User: The target is a TrmB N-terminal domain-containing transcription regulator from Chloroflexota: MFGSKQGKQQRLDQYEALLAETPLTAAELAYRLGVPRSTVIRDLPLLEERGLLLSEDEEGRLHMFRRWW

The starting nanobody is: EVQLVESGGGVVQPGGSLRLSCAASGFTFSLIWMSWVRQAPGKGPEWVSYINAGGGKTRYADSVKGRFTISRDNSKNTLYLQMNSLRPEDTALYYCAKPEVRTGRFTFDLSSQGTLVTVSS

The predicted pose of the binder on its target:
């Protein structure tokens, strides 16, 4: 019951931890997690369920913000 | 080079409908929440609507709620605004907007030309 959800939730935990330290690209996140970039692209929008929003700079780095509303 | 190109504006009578489109490029559209913002003549920018990155969650200003529908097609990098039951007070230059990196809030980079909507009898 928890295995597949745990895997995704563990990845989301890692994205949150990494992006809290510094803005990173989706490719850099994929490298750090050892997963395909496509996995990261599918996962990252789910951070909004945690109240976290993303904005992308000119270098492709993702800046993470807590939703203010 | 981020580009946001709006289209679909025009002149319509009160009660009419228009559908606005915004073609996006230069960033990963599917990861970024987007908004529509409008600016009436002589006024400051007014936030109109928000849509999350995945397209499943939306918000609207009270002045347009029930009349406007925001949507997106991430496979085409395109944002939409369906505007129904248009009123003269909806007359404005409409912009699609990517959130500002520094704040991540509704303070937007309004670098596009926008698309003009004129509602008059």
């Amino acid at each position: 019951m928890f295995g597949s959800k745990q895997g995704k939730q563990q990845r989301l935990d890692q994205y949150e931890a990494l992006l809290a330290e510094t803005p990173l690209t989706a490719a850099e996140l994929a490298y750090r997690l050892g997963v395909p970039r496509s996995t990261v692209i599918r996962d990252l929008p789910l951070l909004e369920e945690r109240g976290l929003l993303l904005s992308e700079d000119e270098e492709g780095r993702l800046h993470m913000f807590r939703r203010w509303w | 080079e981020v580009q946001l190109v709006e289209s679909g504006g025009g002149v319509v009578q009160p009660g009419g409908s228009l559908r606005l489109s915004c073609a996006a490029s230069g960033f990963t559209f599917s990861l970024i929440w987007m908004s529509w913002v409008r600016q009436a003549p002589g006024k400051g920018p007014e936030w109109v609507s928000y849509i999350n990155a995945g397209g499943g969650k939306t918000r609207y200003a009270d002045s347009v709620k029930g009349r406007f529908t925001i949507s997106r097609d991430n496979s085409k990098n395109t944002l939409y605004l369906q505007m129904n039951s248009l009123r003269p007070e909806d007359t404005a230059l409409y912009y699609c907007a990517k959130p500002e990196v520094r704040t991540g809030r509704f303070t937007f980079d309004l670098s596009s030309q926008g698309t003009l909507v004129t509602v008059s009898s």

Where does it sit?

Expert: It covers the target's helical residues Ile41, Leu44, Pro45 and Glu48, strand residues including Leu53, Ser55, Glu56 and Asp57, and the loop tryptophans Trp68 and Trp69. All structures and outcomes here are predictions, not measurements. Numbering is sequential along each chain, and each mutant is built on the best design so far, the template.

User: Would Leu31Met/Trp33Tyr/Tyr50Leu strengthen the binder's grip?

Expert: Yes, predicted binding strengthens greatly, and this becomes the template. Met31 keeps leucine's contacts with target Ile41, Leu44, Pro45 and Leu62. Tyr33 still meets target Leu53 and adds Leu54. Leu50 gives up tyrosine's hydrogen bond to target Glu48 but touches Trp68 as well as Trp69. Broader nonpolar contact may explain the gain, though no substitution can be credited alone.

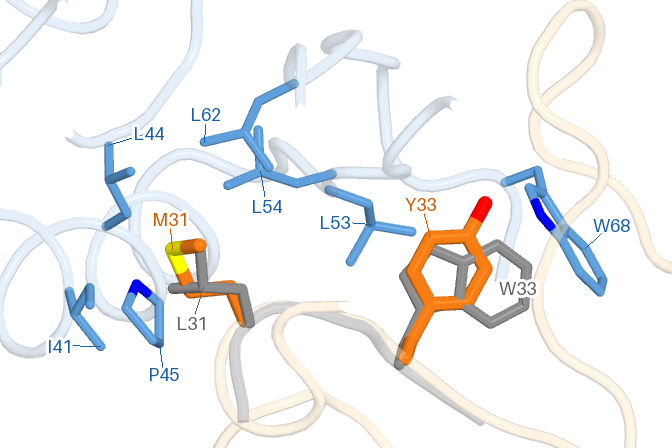
Leu31Met and Trp33Tyr near target Ile41, Leu44, Leu53 and Leu54, with old side chains gray, new ones orange and target residues blue. The close-ups each come from a single predicted structure, whose polar contacts are dashed; only those that persist from model to model count as bonds in the text.

User: Ile32Ala would impair recognition of the target. True?

Expert: True, predicted recognition is severely impaired. Ile32 lies along target Leu54, Ser55 and Glu56, and with alanine no reliable binding pose emerges. A lone methyl group probably covers too little of that strand.

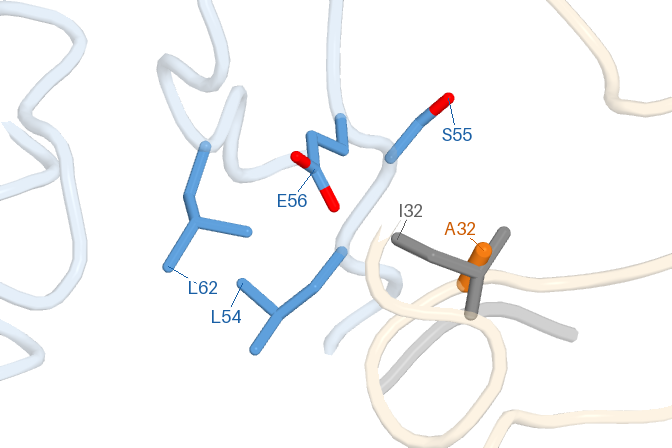
Ile32Ala beside target Leu54, Ser55 and Glu56.

User: Does Asn52Arg/Arg59Lys/Gly104Glu hold on more tightly?

Expert: Seemingly not; its modelled grip loosens sharply. In the template, Asn52 hydrogen-bonds to target Glu48, Arg59 rests on target Trp69, and Gly104 grazes target Phe65 and Trp68. The mutant cannot be placed with confidence. Added bulk at 52 or 104 may be responsible.

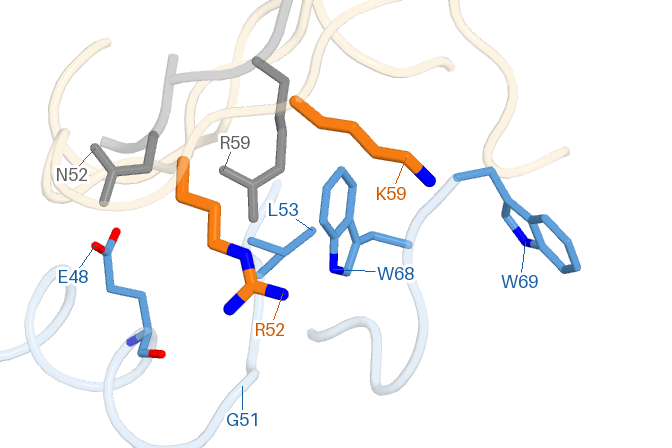
Asn52Arg and Arg59Lys near target Glu48 and Trp69.

User: Is Arg59Ile/Arg102Leu/Arg105Tyr a poorer binder than the template?

Expert: Yes, it is predicted to be far poorer, with no dependable pose. Binder Arg59 and Arg105 lie against target Trp69 and Trp68 respectively, while Arg102 skims target Phe65. Arginine's flat, charged end suits aromatic rings, so removing all three plausibly costs useful contact.

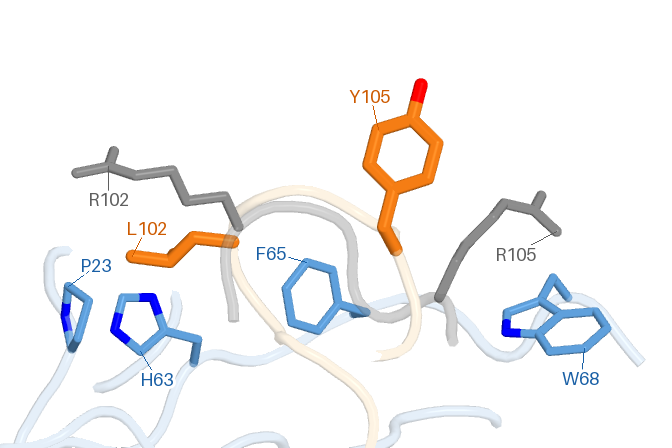
Arg102Leu and Arg105Tyr, overlaid on the template's pose, near target Phe65 and Trp68.

User: I need a binder at least as good as the template. Does Ile32Val/Arg59Met clear that bar?

Expert: No, it is expected to fall far short, and its placement is uncertain. Valine shortens the side chain that covers the target strand, and methionine removes the charge beside target Trp69. Either could matter.

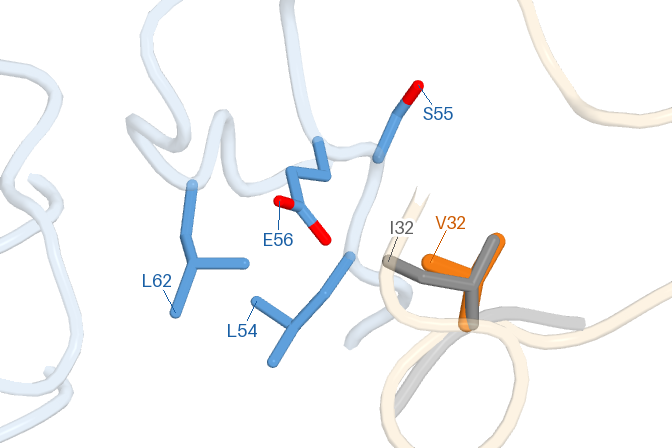
Ile32Val beside target Leu54, Ser55 and Glu56.

User: Would Leu50Phe/Arg102Lys strengthen the grip?

Expert: No, the computed grip weakens greatly, leaving no trustworthy pose. Binder Leu50 nestles against target Trp68 and Trp69, where a rigid ring may fit poorly. Arg102 only brushes target Phe65, but its replacement could also contribute.

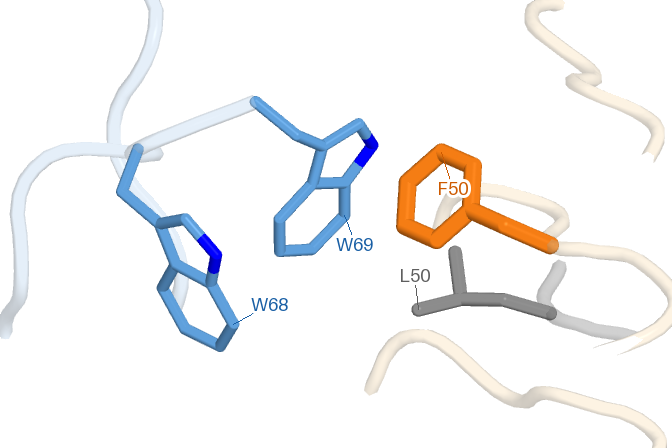
Leu50Phe beside target Trp68 and Trp69.

User: Leu50Tyr/Lys57Met/Val101Tyr would impair recognition. True?

Expert: True, predicted recognition suffers badly, with no convincing pose. Replacing binder Lys57 removes a like charge near target Arg67, which might help. But tyrosines replace both Leu50, against the target tryptophans, and Val101, against target Asp57 and His63, and their bulk may outweigh any relief.

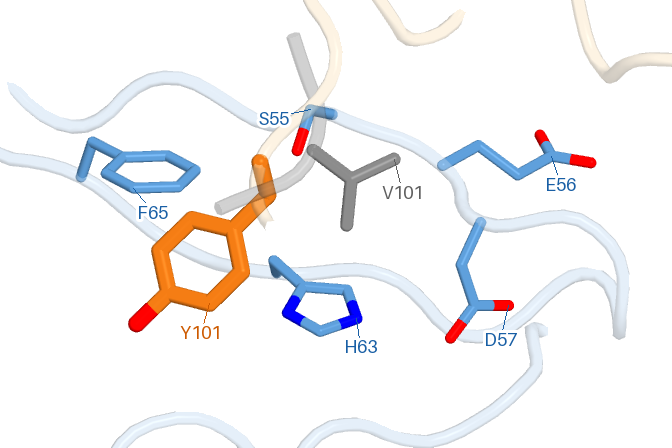
Val101Tyr, overlaid on the template's pose, near target Ser55, Asp57 and His63.

User: Does Phe27Arg/Ile32Leu/Thr103Val hold on more tightly?

Expert: Seemingly not; its modelled hold is much looser and its position unresolved. Binder Phe27 and Thr103 make only glancing contact with target Glu56 and Phe65 respectively. Leucine at 32 keeps isoleucine's size but moves its branch, so shape may matter along the target strand, though this mutant cannot isolate that.

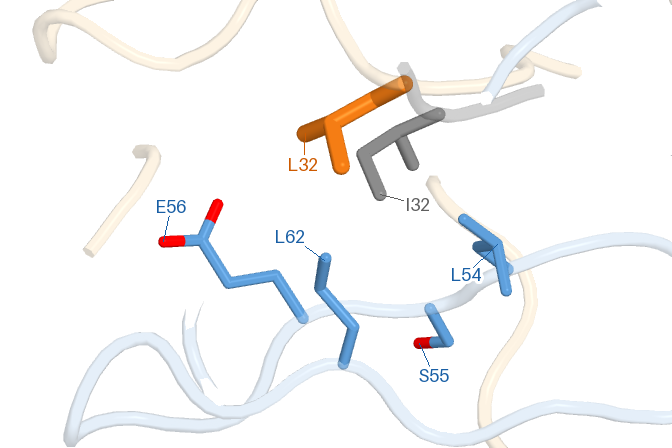
Ile32Leu beside target Leu54, Ser55 and Glu56.

User: Is Val101Pro a poorer binder than the template?

Expert: No, it is predicted to bind better and becomes the template. Like valine, proline has a backbone hydrogen bond to target Ser55 and touches Asp57, but it exchanges target His63 for Glu56. Binder Ala53 loses contact with target Pro45. Proline restricts the backbone, which may hold this loop in a shape suited to the strand.

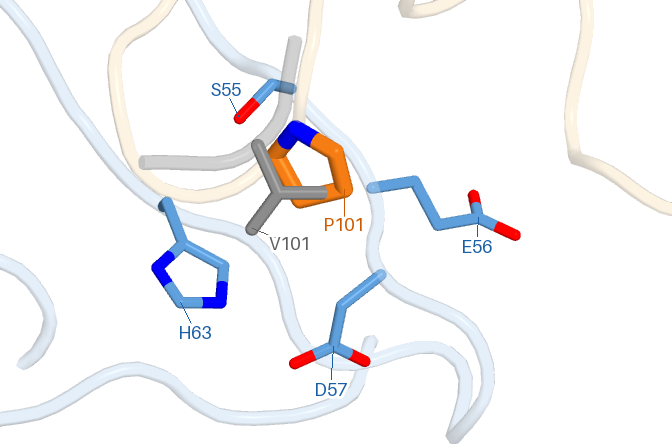
Val101Pro beside target Ser55, Glu56, Asp57 and His63.

User: Does Ala53Tyr at least match the template?

Expert: No, its predicted binding falls far short, with no reliable pose. Binder Ala53 hydrogen-bonds through its backbone to target Glu48. Such a close approach to the helix probably leaves no room for a large ring.

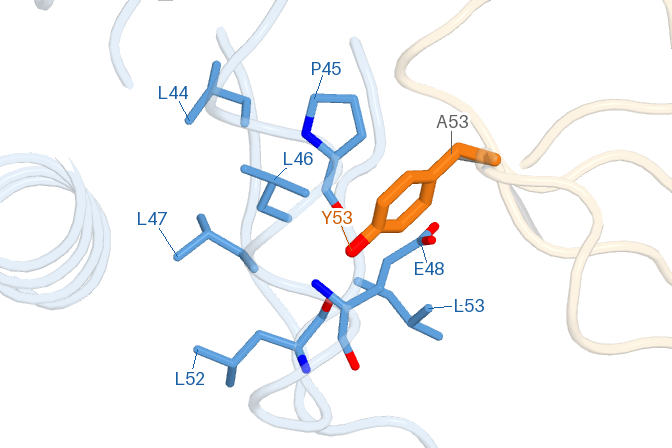
Ala53Tyr, overlaid on the template's pose, near target Leu44, Pro45 and Glu48.

User: Would Phe27Leu strengthen the grip?

Expert: No, the predicted grip is much weaker and the placement doubtful. Phe27 scarcely reaches target Glu56, so the contacts do not explain this. Its ring might instead support the binder loop carrying positions 28, 31 and 32.

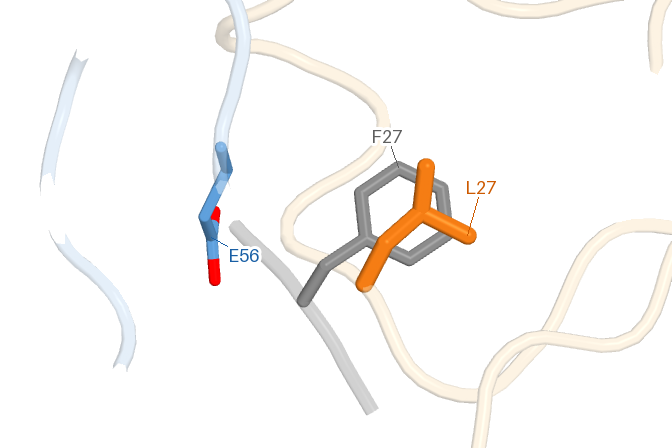
Phe27Leu near target Glu56.

User: Met31Val/Asn52Met would impair recognition. True?

Expert: Not true; predicted recognition improves, and both substitutions join the template. Val31 keeps target Ile41, Leu44 and Pro45 but no longer reaches Leu62. Met52 rests on target Glu48, without asparagine's hydrogen bond or its contact with Trp69. Binder Lys57, Gly104 and Phe106 also lose interactions with the target tryptophans. These losses leave the gain unexplained.

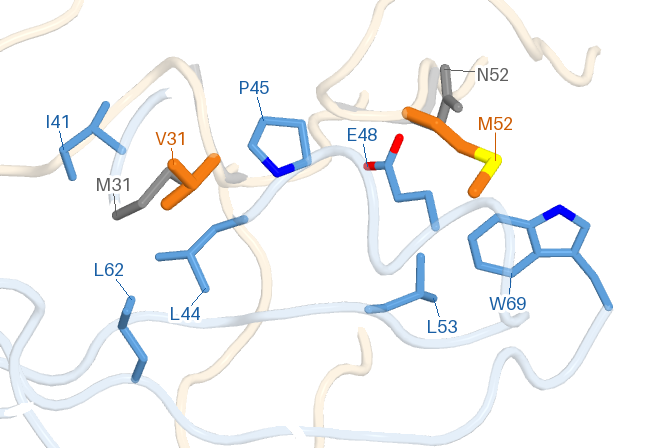
Met31Val and Asn52Met near target Ile41, Leu44, Pro45 and Glu48.

User: Does Pro99His/Pro101Thr/Arg105Ile hold on more tightly?

Expert: Seemingly not; the computed grip loosens drastically, and no clear pose remains. The template's Pro99 meets target Ser55, Pro101 lies along target Ser55 to Asp57, and Arg105 leans on target Trp68. Losing both prolines may slacken the loop, and isoleucine may suit the tryptophan less well.

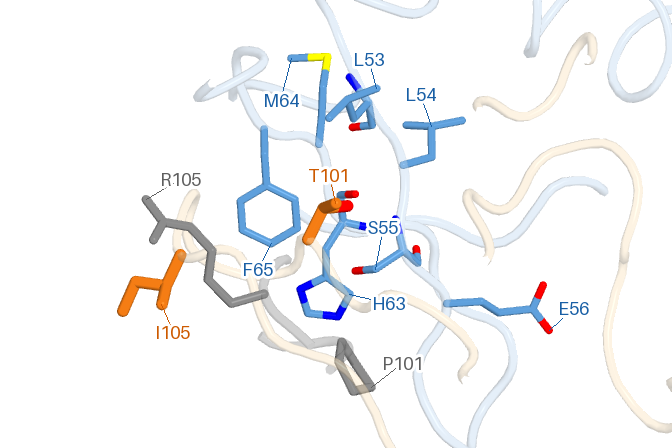
Pro101Thr and Arg105Ile, overlaid on the template's pose, near target Ser55, Glu56 and Phe65.

User: Is Thr103Val/Gly104Val a poorer binder than the template?

Expert: Yes, far poorer in the prediction. Both original residues graze target Phe65. Val103 makes no lasting contact, while Val104 presses on Phe65 and gains a backbone hydrogen bond to target Trp68. However, binder Tyr33 loses target Leu54, and Lys98 and Pro101 lose their hydrogen bonds to target Glu56 and Ser55. The new contacts seem to come at the strand's expense.

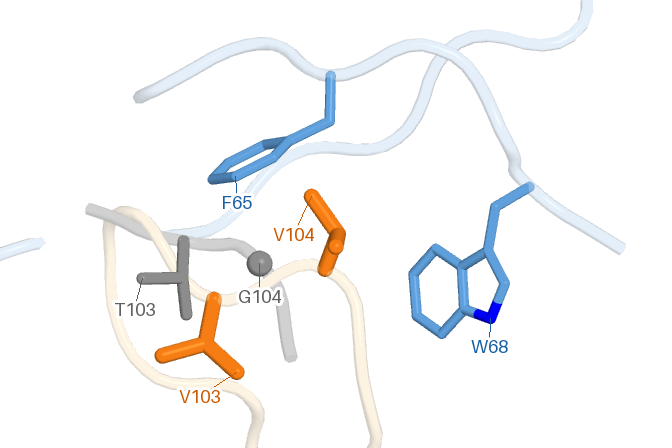
Thr103Val and Gly104Val near target Phe65 and Trp68.

User: Is Met52Asn/Pro101Tyr/Arg105Glu at least as good as the template?

Expert: No, it is expected to fall far below it. Asn52 regains its hydrogen bond to target Glu48 and contact with Trp69. Tyr101 touches target Asp57 and His63 but lacks proline's bond to Ser55, and Glu105 loses arginine's contact with target Trp68. Those losses may contribute, though the three effects cannot be separated.

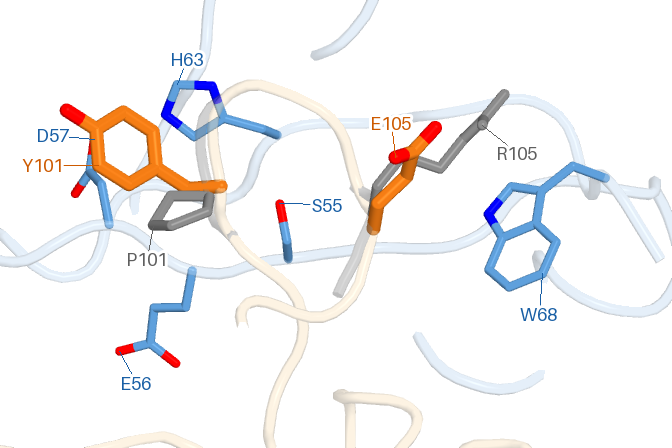
Pro101Tyr and Arg105Glu near target Ser55, Asp57, His63 and Trp68.

User: Would Gly104Ile strengthen the grip?

Expert: No, predicted binding weakens greatly. Isoleucine sits against target Phe65, which glycine only brushes, but binder Pro101 loses its backbone hydrogen bond to target Ser55. This echoes the Val104 mutant and suggests that a branched side chain here shifts the loop on the strand.

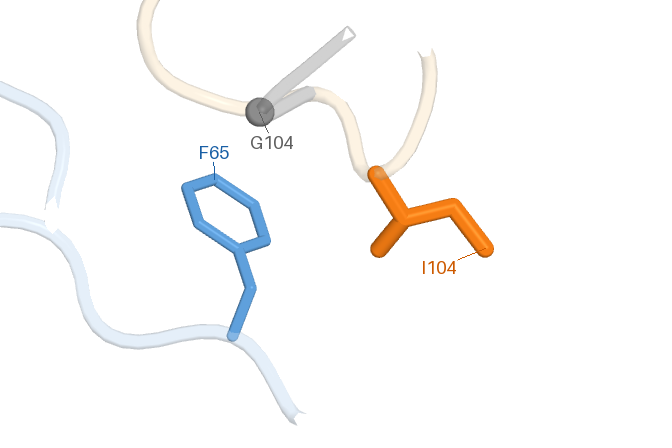
Gly104Ile beside target Phe65.

User: Which design ranks highest overall?

Expert: The one carrying Leu31Val/Trp33Tyr/Tyr50Leu/Asn52Met/Val101Pro, which has a confidently modelled interface and is predicted to bind far better than the start: EVQLVESGGGVVQPGGSLRLSCAASGFTFSVIYMSWVRQAPGKGPEWVSLIMAGGGKTRYADSVKGRFTISRDNSKNTLYLQMNSLRPEDTALYYCAKPEPRTGRFTFDLSSQGTLVTVSS

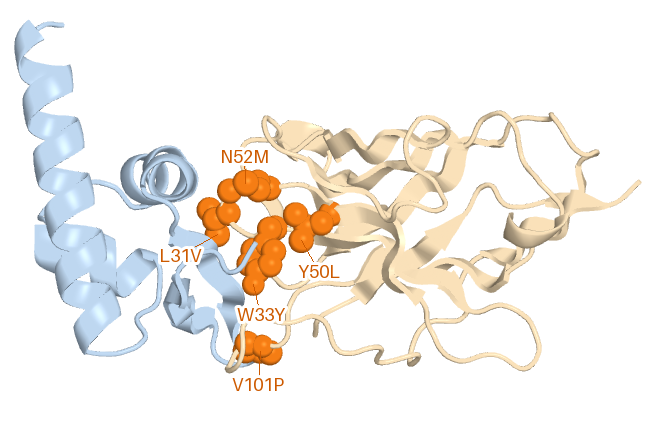
The final complex, with the target pale blue, the binder pale orange and side chains that differ from the start as orange spheres.

User: What does this target want from a binder?

Expert: The predictions favor a close fit along the target strand from Leu53 to Asp57. Binder Ile32, Tyr33, Pro99 and Pro101 cover it, while Thr28, Lys98 and the Pro101 backbone supply hydrogen bonds. Single substitutions support isoleucine over alanine at 32 and proline over valine at 101.

Against the target helix, the favored binder has nonpolar Val31 and Met52, with small Ala53 and Gly54 offering their backbones to target Glu48. Binder Leu50, Arg59 and Arg105 meet the target tryptophans, and Arg102 forms a salt bridge with target Glu58, though most of these positions change only in combination.

The predictions disfavor a large ring at binder position 53, leucine in place of Phe27, and branched residues in place of Gly104. Extra contact at the edge appears a poor trade when it costs a hydrogen bond to the target strand.